# Reshaping an antibody Fv against a VPA1267 family protein

The target was a VPA1267 family protein from Pseudomonadota: MANGRQLSRENFETFLVWMASKSDQDFQSLESRGVLSRTKVSRECGFSKSSLDQNPHIKKALRTLESELRDRGVLPSLVKRS

The starting Fv, with its heavy chain (HC) and light chain (LC) each numbered sequentially, was: VH: QVQLVQSGAEVKKPGSSVKVSCRASGGSYFFYMISWVRQAPGQGLEWMGGILLDYDLAHYAQKFQGRVTITADASTSTAYMELSSLRSEDTAVYYCARRDFPPRGSSSGGGSSHPYWGQGTLVTVSS VL: AIRMTQSPSSVSASVGDRVTITCRASQSIRSFLAWYQQKPGKAPKLLIYSASRLQSGVPSRFSGSGSGTDFTLTISSLQPEDFATYYCQQLYVPPSTFGPGTKVDIK

Backbone model:
């Protein structure tokens, strides 16, 4: 069995590189139904959507990134009615 | 105005350990890394490792694996680098630097970089 | 680890000269390259990020170009304050290695 801890860390590092490469316009082009498309993100990072969705560090990072992008007006606000 | 303030210079004996601190203030951001870079006298810059503060996740250059421990206290925005089994070759200025993800202020595309550096900490290892 | 090289290791130039420094990576780093200036006794200062993007507050005489494995830093008209050592750094994969540096002496 491959070292799952090492692979998970490598996927997170790849995700960090991916995130660092993106502009706000790039993030807008990845928007789908108010969030960043996990299918497009995983494809661009070069690992499966399952690997993306099951990685706790990537899940946390995506959630906080999406919150930041909403605060900057790049993604639609989830709380604009309040 | 992001500022990185490091702990003061230290003189250490061979075989001992040193722990350098780096406190980040100003310019809060949701996602950043503190990297540690050293420079021996007359030499180039050498990346040692880094830590994502809110994730307590450290990365190390292979050369330092086993001797360096990088930790963080997210509540005080402080990173620490501890280097053990010191030798004279470890005499250097140790810098911390901040790397933002995605880069702060980018609107049209960017890569990662280190726009913010600490003042440096001289560690001298001598008998 | 990705090996970074720089050329030349040093250069002596006059005020007003155009200076070009190259940086090469042992494998593609796309555009994940930064350039830093360091003066004696000081921390490095970021000049260029993403291979070609000028950091805020950096004079426009500094420019960067390249992608993949070959990168350049150009100082279009050398000024007395540009006496320093210049480093490239790849930020594509850990370890985030630096080039060995290029010392620019003003004559």
């Amino acid at each position: 069995m491959a070292n799952g801890r090492q692979l998970s860390r490598e996927n997170f590092e790849t995700f960090l590189v991916w995130m660092a490469s993106k502009s706000d316009q790039d993030f807008q082009s990845l928007e789908s139904r108010g969030v960043l498309s996990r299918t497009k993100v995983s494809r661009e990072c070069g690992f499966s959507k399952s690997s993306l969705d099951q990685n706790p560090h990537i899940k946390k990072a995506l959630r906080t990134l999406e919150s930041e992008l909403r605060d900057r007006g790049v993604l639609p606000s989830l709380v604009k009615r309040s | 105005q992001v500022q990185l303030v490091q702990s003061g210079a230290e003189v250490k004996k061979p075989g001992s350990s040193v722990k350098v601190s780096c406190r980040a203030s100003g310019g809060s951001y949701f996602f950043y890394m503190i990297s540690w870079v050293r420079q021996a006298p007359g030499q180039g810059l050498e990346w040692m490792g880094g830590i994502l503060l809110d994730y307590d996740l450290a990365h190390y250059a292979q050369k330092f694996q086993g001797r360096v421990t990088i930790t963080a206290d997210a509540s005080t925005s402080t990173a620490y680098m501890e280097l053990s089994s010191l030798r004279s070759e470890d005499t250097a200025v140790y810098y911390c630097a901040r790397r933002d993800f995605p880069p702060r202020g980018s609107s049209s595309g960017g890569g990662s970089s280190h726009p913010y550096w600490g003042q440096g900490t001289l560690v001298t290892v001598s008998s | 680890a990705i090996r970074m090289t720089q050329s030349p290791s040093s250069v002596s130039a006059s005020v007003g000269d155009r200076v070009t420094i190259t940086c090469r990576a042992s494998q593609s780093i796309r555009s994940f390259l930064a350039w830093y200036q360091q003066k004696p006794g000081k921390a490095p200062k970021l000049l260029i990020y993403s291979a070609s993007r000028l950091q805020s507050g950096v004079p426009s005489r500094f420019s960067g170009s390249g992608s993949g494995t070959d990168f350049t830093l150009t100082i279009s008209s050398l000024q007395p304050e540009d006496f320093a050592t210049y480093y490239c750094q790849q930020l594509y994969v850990p370890p985030s290695t630096f080039g060995p540096g290029t010392k620019v002496d003003i004559k």

All structures and binding outcomes here were predicted by computer, not measured.

## Side chains facing the target helices

The first design combined HC F30T in CDR-H1 with HC F101Y in CDR-H3. F30 had rested against target T64, L65 and E68, and F101 against target L16. With these substitutions, the complex was predicted to be less stable, so the starting Fv remained the incumbent, the best design so far. T30 made no lasting contact, while Y101 still met L16. Either the lost ring or the added hydroxyl could have been responsible.

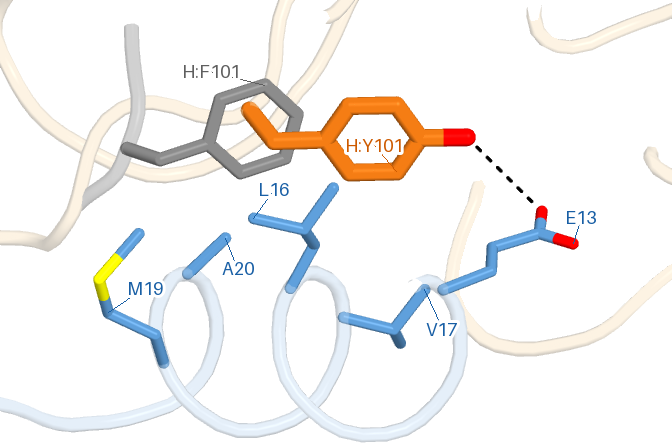
HC F101Y near target L16, M19 and A20, with the old side chain in gray, the new one in orange and target residues in blue. The close-ups each come from a single predicted structure, whose polar contacts are dashed; a bond that most other predictions lack is treated as absent in the text.

Next came HC G110D in CDR-H3, where glycine grazed target A20, and LC F32Y in CDR-L1, where phenylalanine lay against target V17 and S21. Following these substitutions, the Fv was predicted to bind more weakly, and both were dropped. No reliable pose emerged, so the contacts offered no explanation, although replacing glycine with a charged residue can restrict a loop.

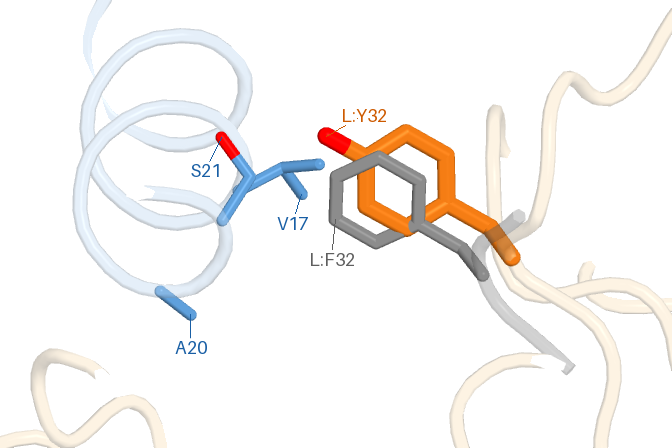
LC F32Y with target V17, A20 and S21.

HC L57F in CDR-H2 was paired with LC P94F in CDR-L3. L57 had touched target F12 and H57, and P94 had touched target E13. Versus the incumbent, this variant was predicted to be the stronger binder, and it took over. HC F57 kept the old contacts and added R9 and E13, while LC F94 reached L16 as well as E13. The broad rings probably covered more of the helix, including the nonpolar stems of its charged residues, though their separate contributions were unknown.

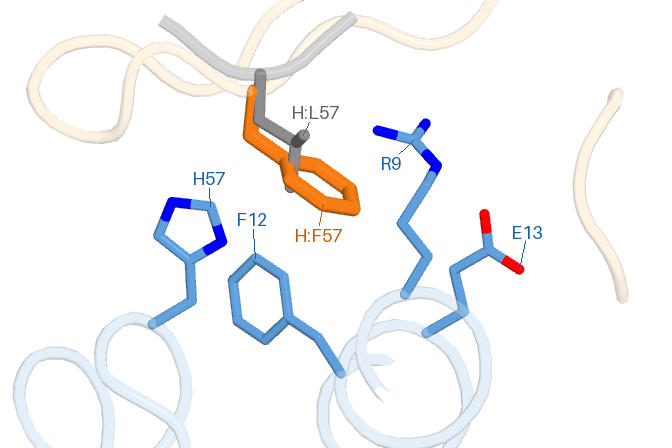
HC L57F among target R9, F12, E13 and H57.

## CDR-H1 and the neighbouring heavy-chain loops

HC F30S alone removed the ring lying against target T64, L65 and E68. It left the predicted hold on the target about as it was, and was not adopted. Serine made no persistent contact, but HC Y29 picked up E68, HC F31 picked up T64, and HC G111 formed a backbone hydrogen bond with target A20. These neighbours apparently compensated, a reminder that a residue can make contacts and still be dispensable.

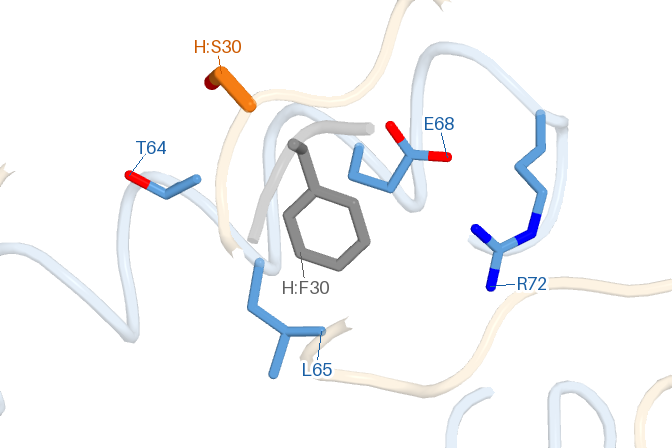
HC F30S beside target T64, L65, E68 and R72.

The next design carried HC D54W in CDR-H2 and HC S106Q in CDR-H3. D54 had made a backbone hydrogen bond to target K60, while S106 skimmed target S23 and D24. The Fv was now predicted to bind less readily, and the incumbent stayed. Q106 packed against D24, but W54 found no stable partner and the pose shifted. Despite new contacts elsewhere, HC Y55 lost its packing on K60, and HC F30 lost L65 and E68. The bulky indole may have unsettled CDR-H2.

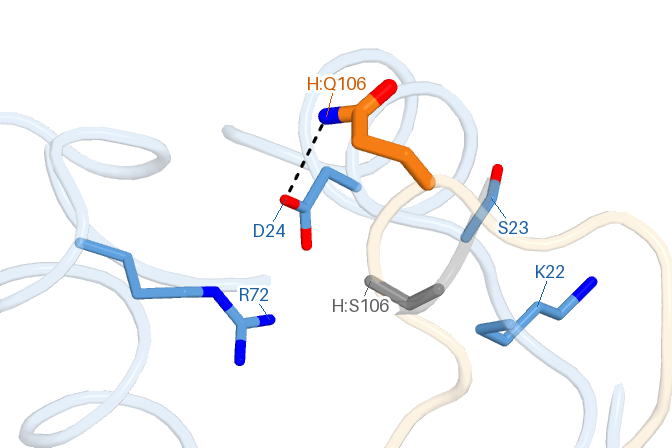
HC S106Q near target K22, S23 and D24.

The incumbent was then altered by HC F30L and, in CDR-H2, HC L52I. F30 had covered target T64, L65 and E68, and L52 sat against target F12 and L16. The modelled grip loosened, and the pair was discarded. L30 retained only T64 and I52 only F12. The pose moved, giving CDR-H3 new contacts while CDR-H2 lost its hydrogen bond to K60 and packing on A61 and E13. Since position 30 had tolerated serine, suspicion fell on isoleucine, which branches closer to the backbone than leucine.

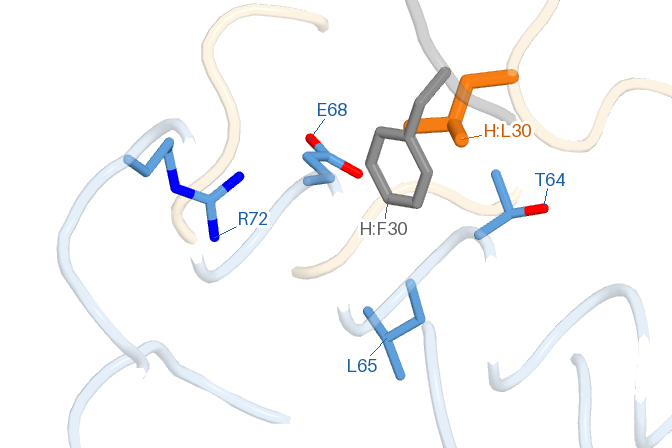
HC F30L beside target T64, L65 and E68.

HC F30D replaced the same ring, together with HC P103Y in CDR-H3, where proline packed against target A20. With both in place, the complex was expected to be less stable, and neither was kept. D30 had no consistent contact, and Y103 only brushed A20. Aspartate may have been repelled by target E68, or the loop may have needed proline's rigidity.

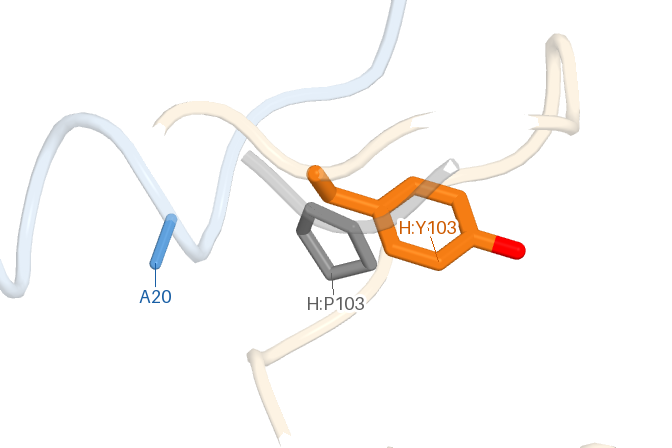
HC P103Y with target A20.

## CDR-H2, CDR-H3 and CDR-L1

HC A58T in CDR-H2 came with HC R104K in CDR-H3. A58 had made a backbone hydrogen bond to target R9, while R104 had no regular partner. Following these substitutions, the Fv was predicted to bind more strongly and became the incumbent. T58 kept the bond, K104 stayed clear of the target, and HC G111 gained a backbone hydrogen bond with A20. The contacts explained little, so the benefit may have come indirectly through loop shape.

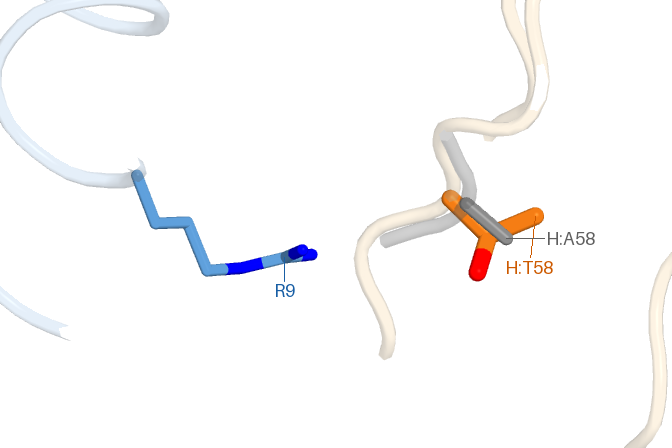
HC A58T with target R9.

HC F101Y returned alongside LC I29V in CDR-L1. F101 now packed against target L16 and A20, whereas I29 lay off the interface. Versus the incumbent, this variant was predicted to be the weaker binder and was set aside. V29 likewise made no contact, and Y101 kept L16 but lost A20. A hydroxyl may have fitted poorly on this nonpolar surface.

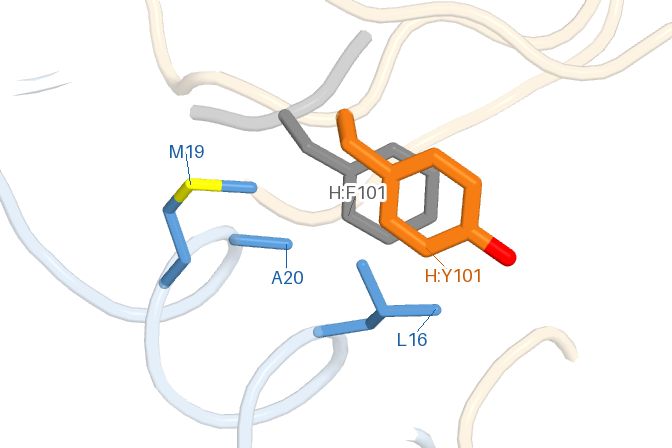
HC F101Y with target L16, M19 and A20.

HC Y55E in CDR-H2 was tested with LC F32W. Y55 had packed against target F12, H57, K60 and A61 and hydrogen-bonded to the A61 backbone, while F32 touched target V17 and S21. The pair left the computed hold looser and went no further. W32 kept the same partners. E55 formed a salt bridge with K60 and a hydrogen bond to H57, but abandoned F12 and A61. HC D54 also lost its bond to K60, and LC Y92 lost V17. An exposed salt bridge probably could not repay the loss of aromatic packing.

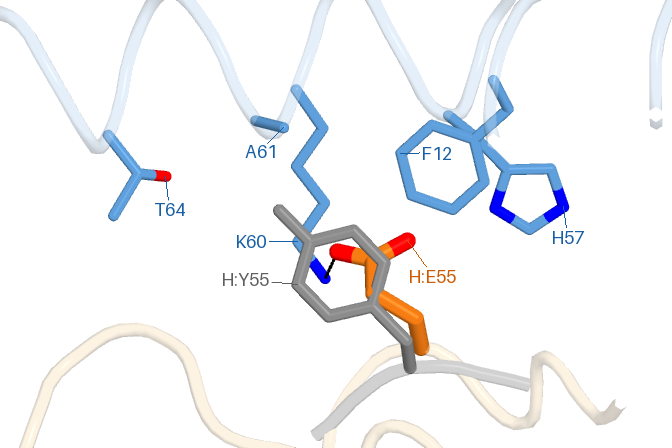
HC Y55E among target F12, H57, K60 and A61.

The next design carried only HC P102L, at a CDR-H3 proline touching target M19, F27 and L65. The Fv was now predicted to bind more readily, and it replaced the incumbent. L102 kept those partners and added E68, and the backbones of both L102 and HC P103 hydrogen-bonded to target R72. HC F31 traded L16 for T64 and L65, while HC F30 lost L65 and LC Y92 lost V17. Leucine probably filled the hydrophobic patch better, and removing the proline ring may have let the backbone turn toward R72.

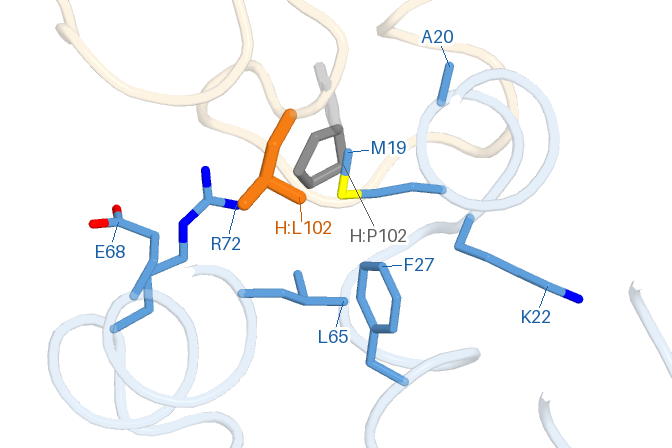
HC P102L among target M19, F27, L65, E68 and R72.

## Around target L16 and M19

The Fv was altered by HC F31M in CDR-H1 and LC F32E. F31 had touched target M19, A61, T64 and L65, and F32 had touched target V17 and S21. The predicted grip stayed about the same, so the incumbent was retained. M31 kept all its predecessor's partners but L65, and E32 merely grazed S21. HC L102 lost M19 and F27, and HC F30 lost T64, while HC H59 gained packing on E13. Flexible methionine seemed an adequate substitute for the ring, but the contacts did not explain why the losses cost so little.

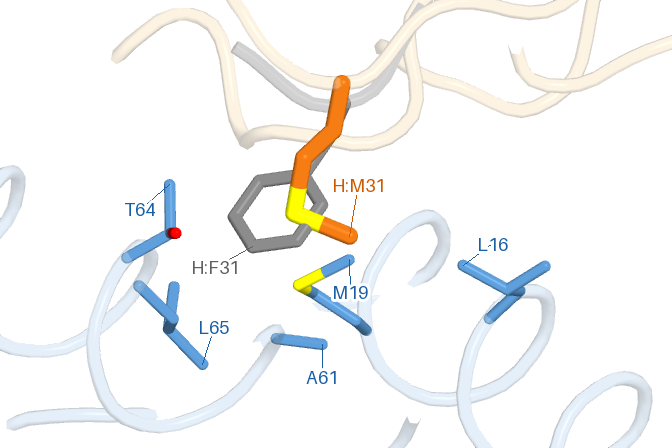
HC F31M among target M19, A61, T64 and L65.

HC F101Y was then paired with LC V93T in CDR-L3. F101 packed against target L16 and A20 and shared a backbone hydrogen bond with A20, while V93 had no lasting contact. With these substitutions, the complex was predicted to be less stable, and both were rejected. T93 also stayed off the target. Y101 touched L16 and M19 but lost A20, and HC L102 lost its bond to R72, although LC Y92 regained V17. The hydroxyl may have nudged CDR-H3 out of position.

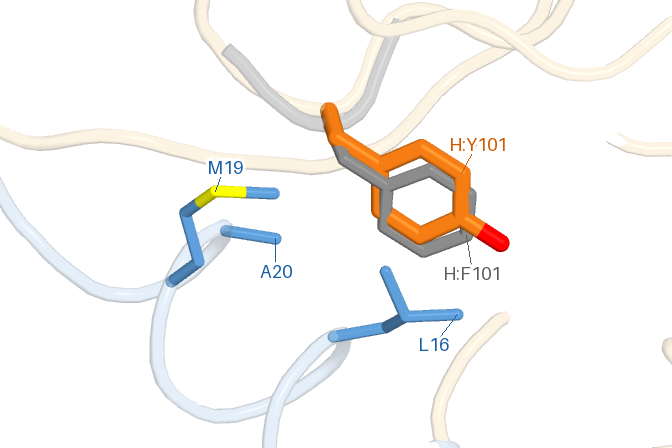
HC F101Y with target L16, M19 and A20.

Another design joined HC F101Y to HC F30S, changing the rings against target L16 and A20 and against target T64 and E68, respectively. The Fv was predicted to bind more weakly, and the incumbent stood. S30 only skimmed T64, and Y101 again lost A20. HC L102 lost F27 and R72, and HC F31 lost L65, while LC Y92 picked up V17. Because F30S alone had been neutral in an earlier background, tyrosine was the likelier cause.

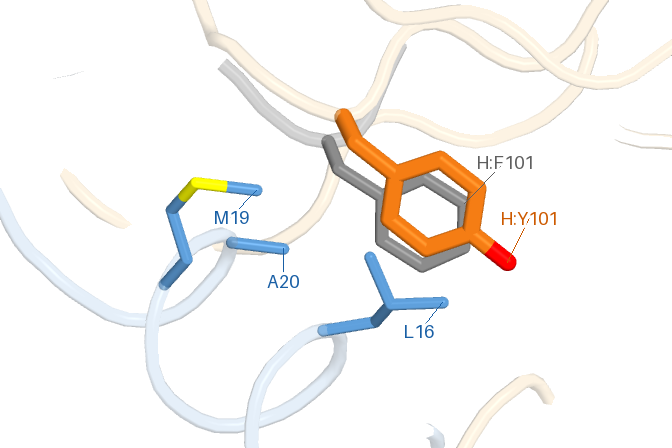
HC F101Y beside target L16, M19 and A20.

HC L52Q was combined with HC S108H in CDR-H3. L52 had rested on target F12 and L16, while S108 brushed target S21, K22, S23 and D26. Versus the incumbent, the variant was expected to be the weaker binder and was not kept. Q52 lost both partners, H108 only grazed S23, and HC L102 lost E68 and R72. A polar amide probably suited this hydrophobic surface poorly. With the earlier L52I result, this suggested that both shape and nonpolar character mattered, though neither substitution was tested alone.

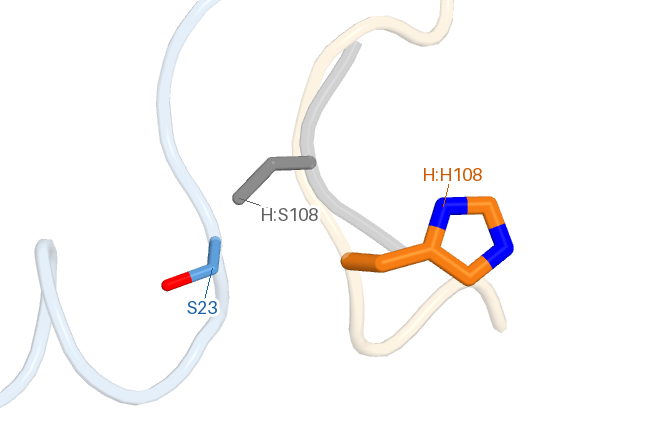
HC S108H near target S23, with the old binder overlaid on the new pose.

## The light-chain loops, CDR-H1 and CDR-H2

LC R30G in CDR-L1 and LC V93T changed residues that had no steady hold on the target. They left predicted binding about as it was and were not carried forward. Neither new residue made a contact, which probably explained the indifference. The result also pointed to HC F101Y as the costly part of its earlier pairing with V93T.

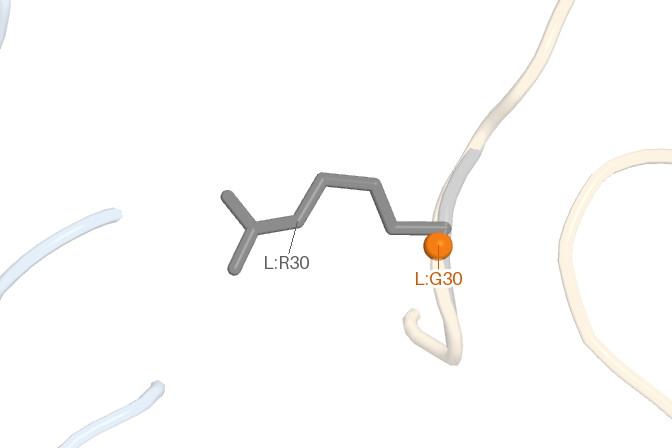
LC R30G, with no target residue close enough to be drawn.

HC F30S was also tried with HC Y55F. F30 had touched target T64 and E68, while Y55 packed against target F12, H57, K60 and A61 and hydrogen-bonded to the A61 backbone. The Fv was predicted to bind much as before, and the incumbent remained. S30 grazed E68, and HC L102 lost M19. F55 gave up the hydrogen bond but kept all the packing, suggesting that the ring mattered more than its hydroxyl.

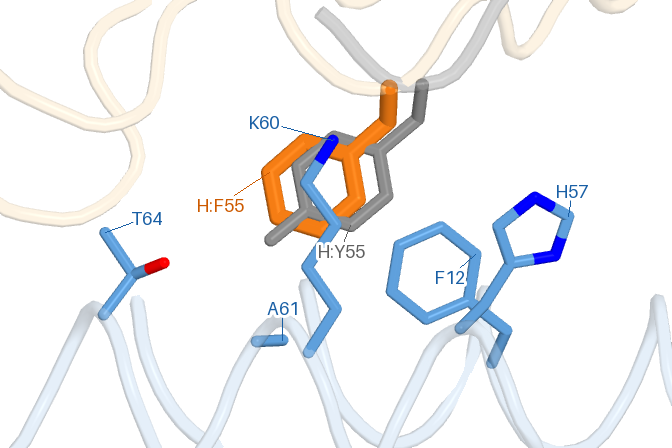
HC Y55F among target F12, H57, K60 and A61.

## The interface as a whole

The best design carried HC L57F, A58T, P102L and R104K with LC P94F. It was predicted to bind far better than the starting Fv, with a confidently modelled interface.

Its sequence was: VH: QVQLVQSGAEVKKPGSSVKVSCRASGGSYFFYMISWVRQAPGQGLEWMGGILLDYDFTHYAQKFQGRVTITADASTSTAYMELSSLRSEDTAVYYCARRDFLPKGSSSGGGSSHPYWGQGTLVTVSS VL: AIRMTQSPSSVSASVGDRVTITCRASQSIRSFLAWYQQKPGKAPKLLIYSASRLQSGVPSRFSGSGSGTDFTLTISSLQPEDFATYYCQQLYVFPSTFGPGTKVDIK

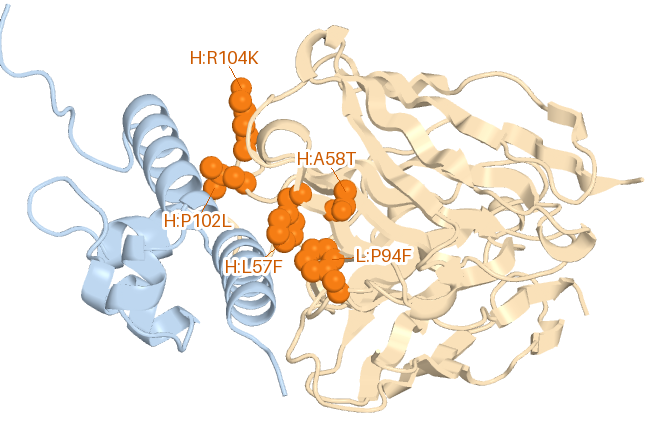
The final complex, with the target in pale blue, the Fv in pale orange and the side chains that differ from the start as orange spheres.

The predictions favored nonpolar side chains spread across the target's helices. Around target R9, F12, E13 and L16, that meant leucine at HC 52 and phenylalanines at HC 57 and LC 94, the latter two tested only together. HC 55 favored an aromatic ring against F12, H57, K60 and A61, with or without a hydroxyl. In CDR-H3, the preferred residues were phenylalanine at HC 101 against L16 and A20, and leucine at HC 102 against M19, F27 and L65, the only gain traced to a single substitution.

Hydrogen bonds framed this packing, from the CDR-H2 backbone to target R9 and K60, from HC H59 to E13, and from the CDR-H3 backbone to A20, S21 and R72. HC 30 accepted serine, and HC 31 accepted methionine alongside glutamate at LC 32, all without predicted gain.

The predictions argued most consistently against HC F101Y, which fared worse with every partner tried. With less certainty, since each came in a pair, they also disfavored isoleucine or glutamine at HC 52, tryptophan at HC 54, and trading the HC 55 ring for a charge.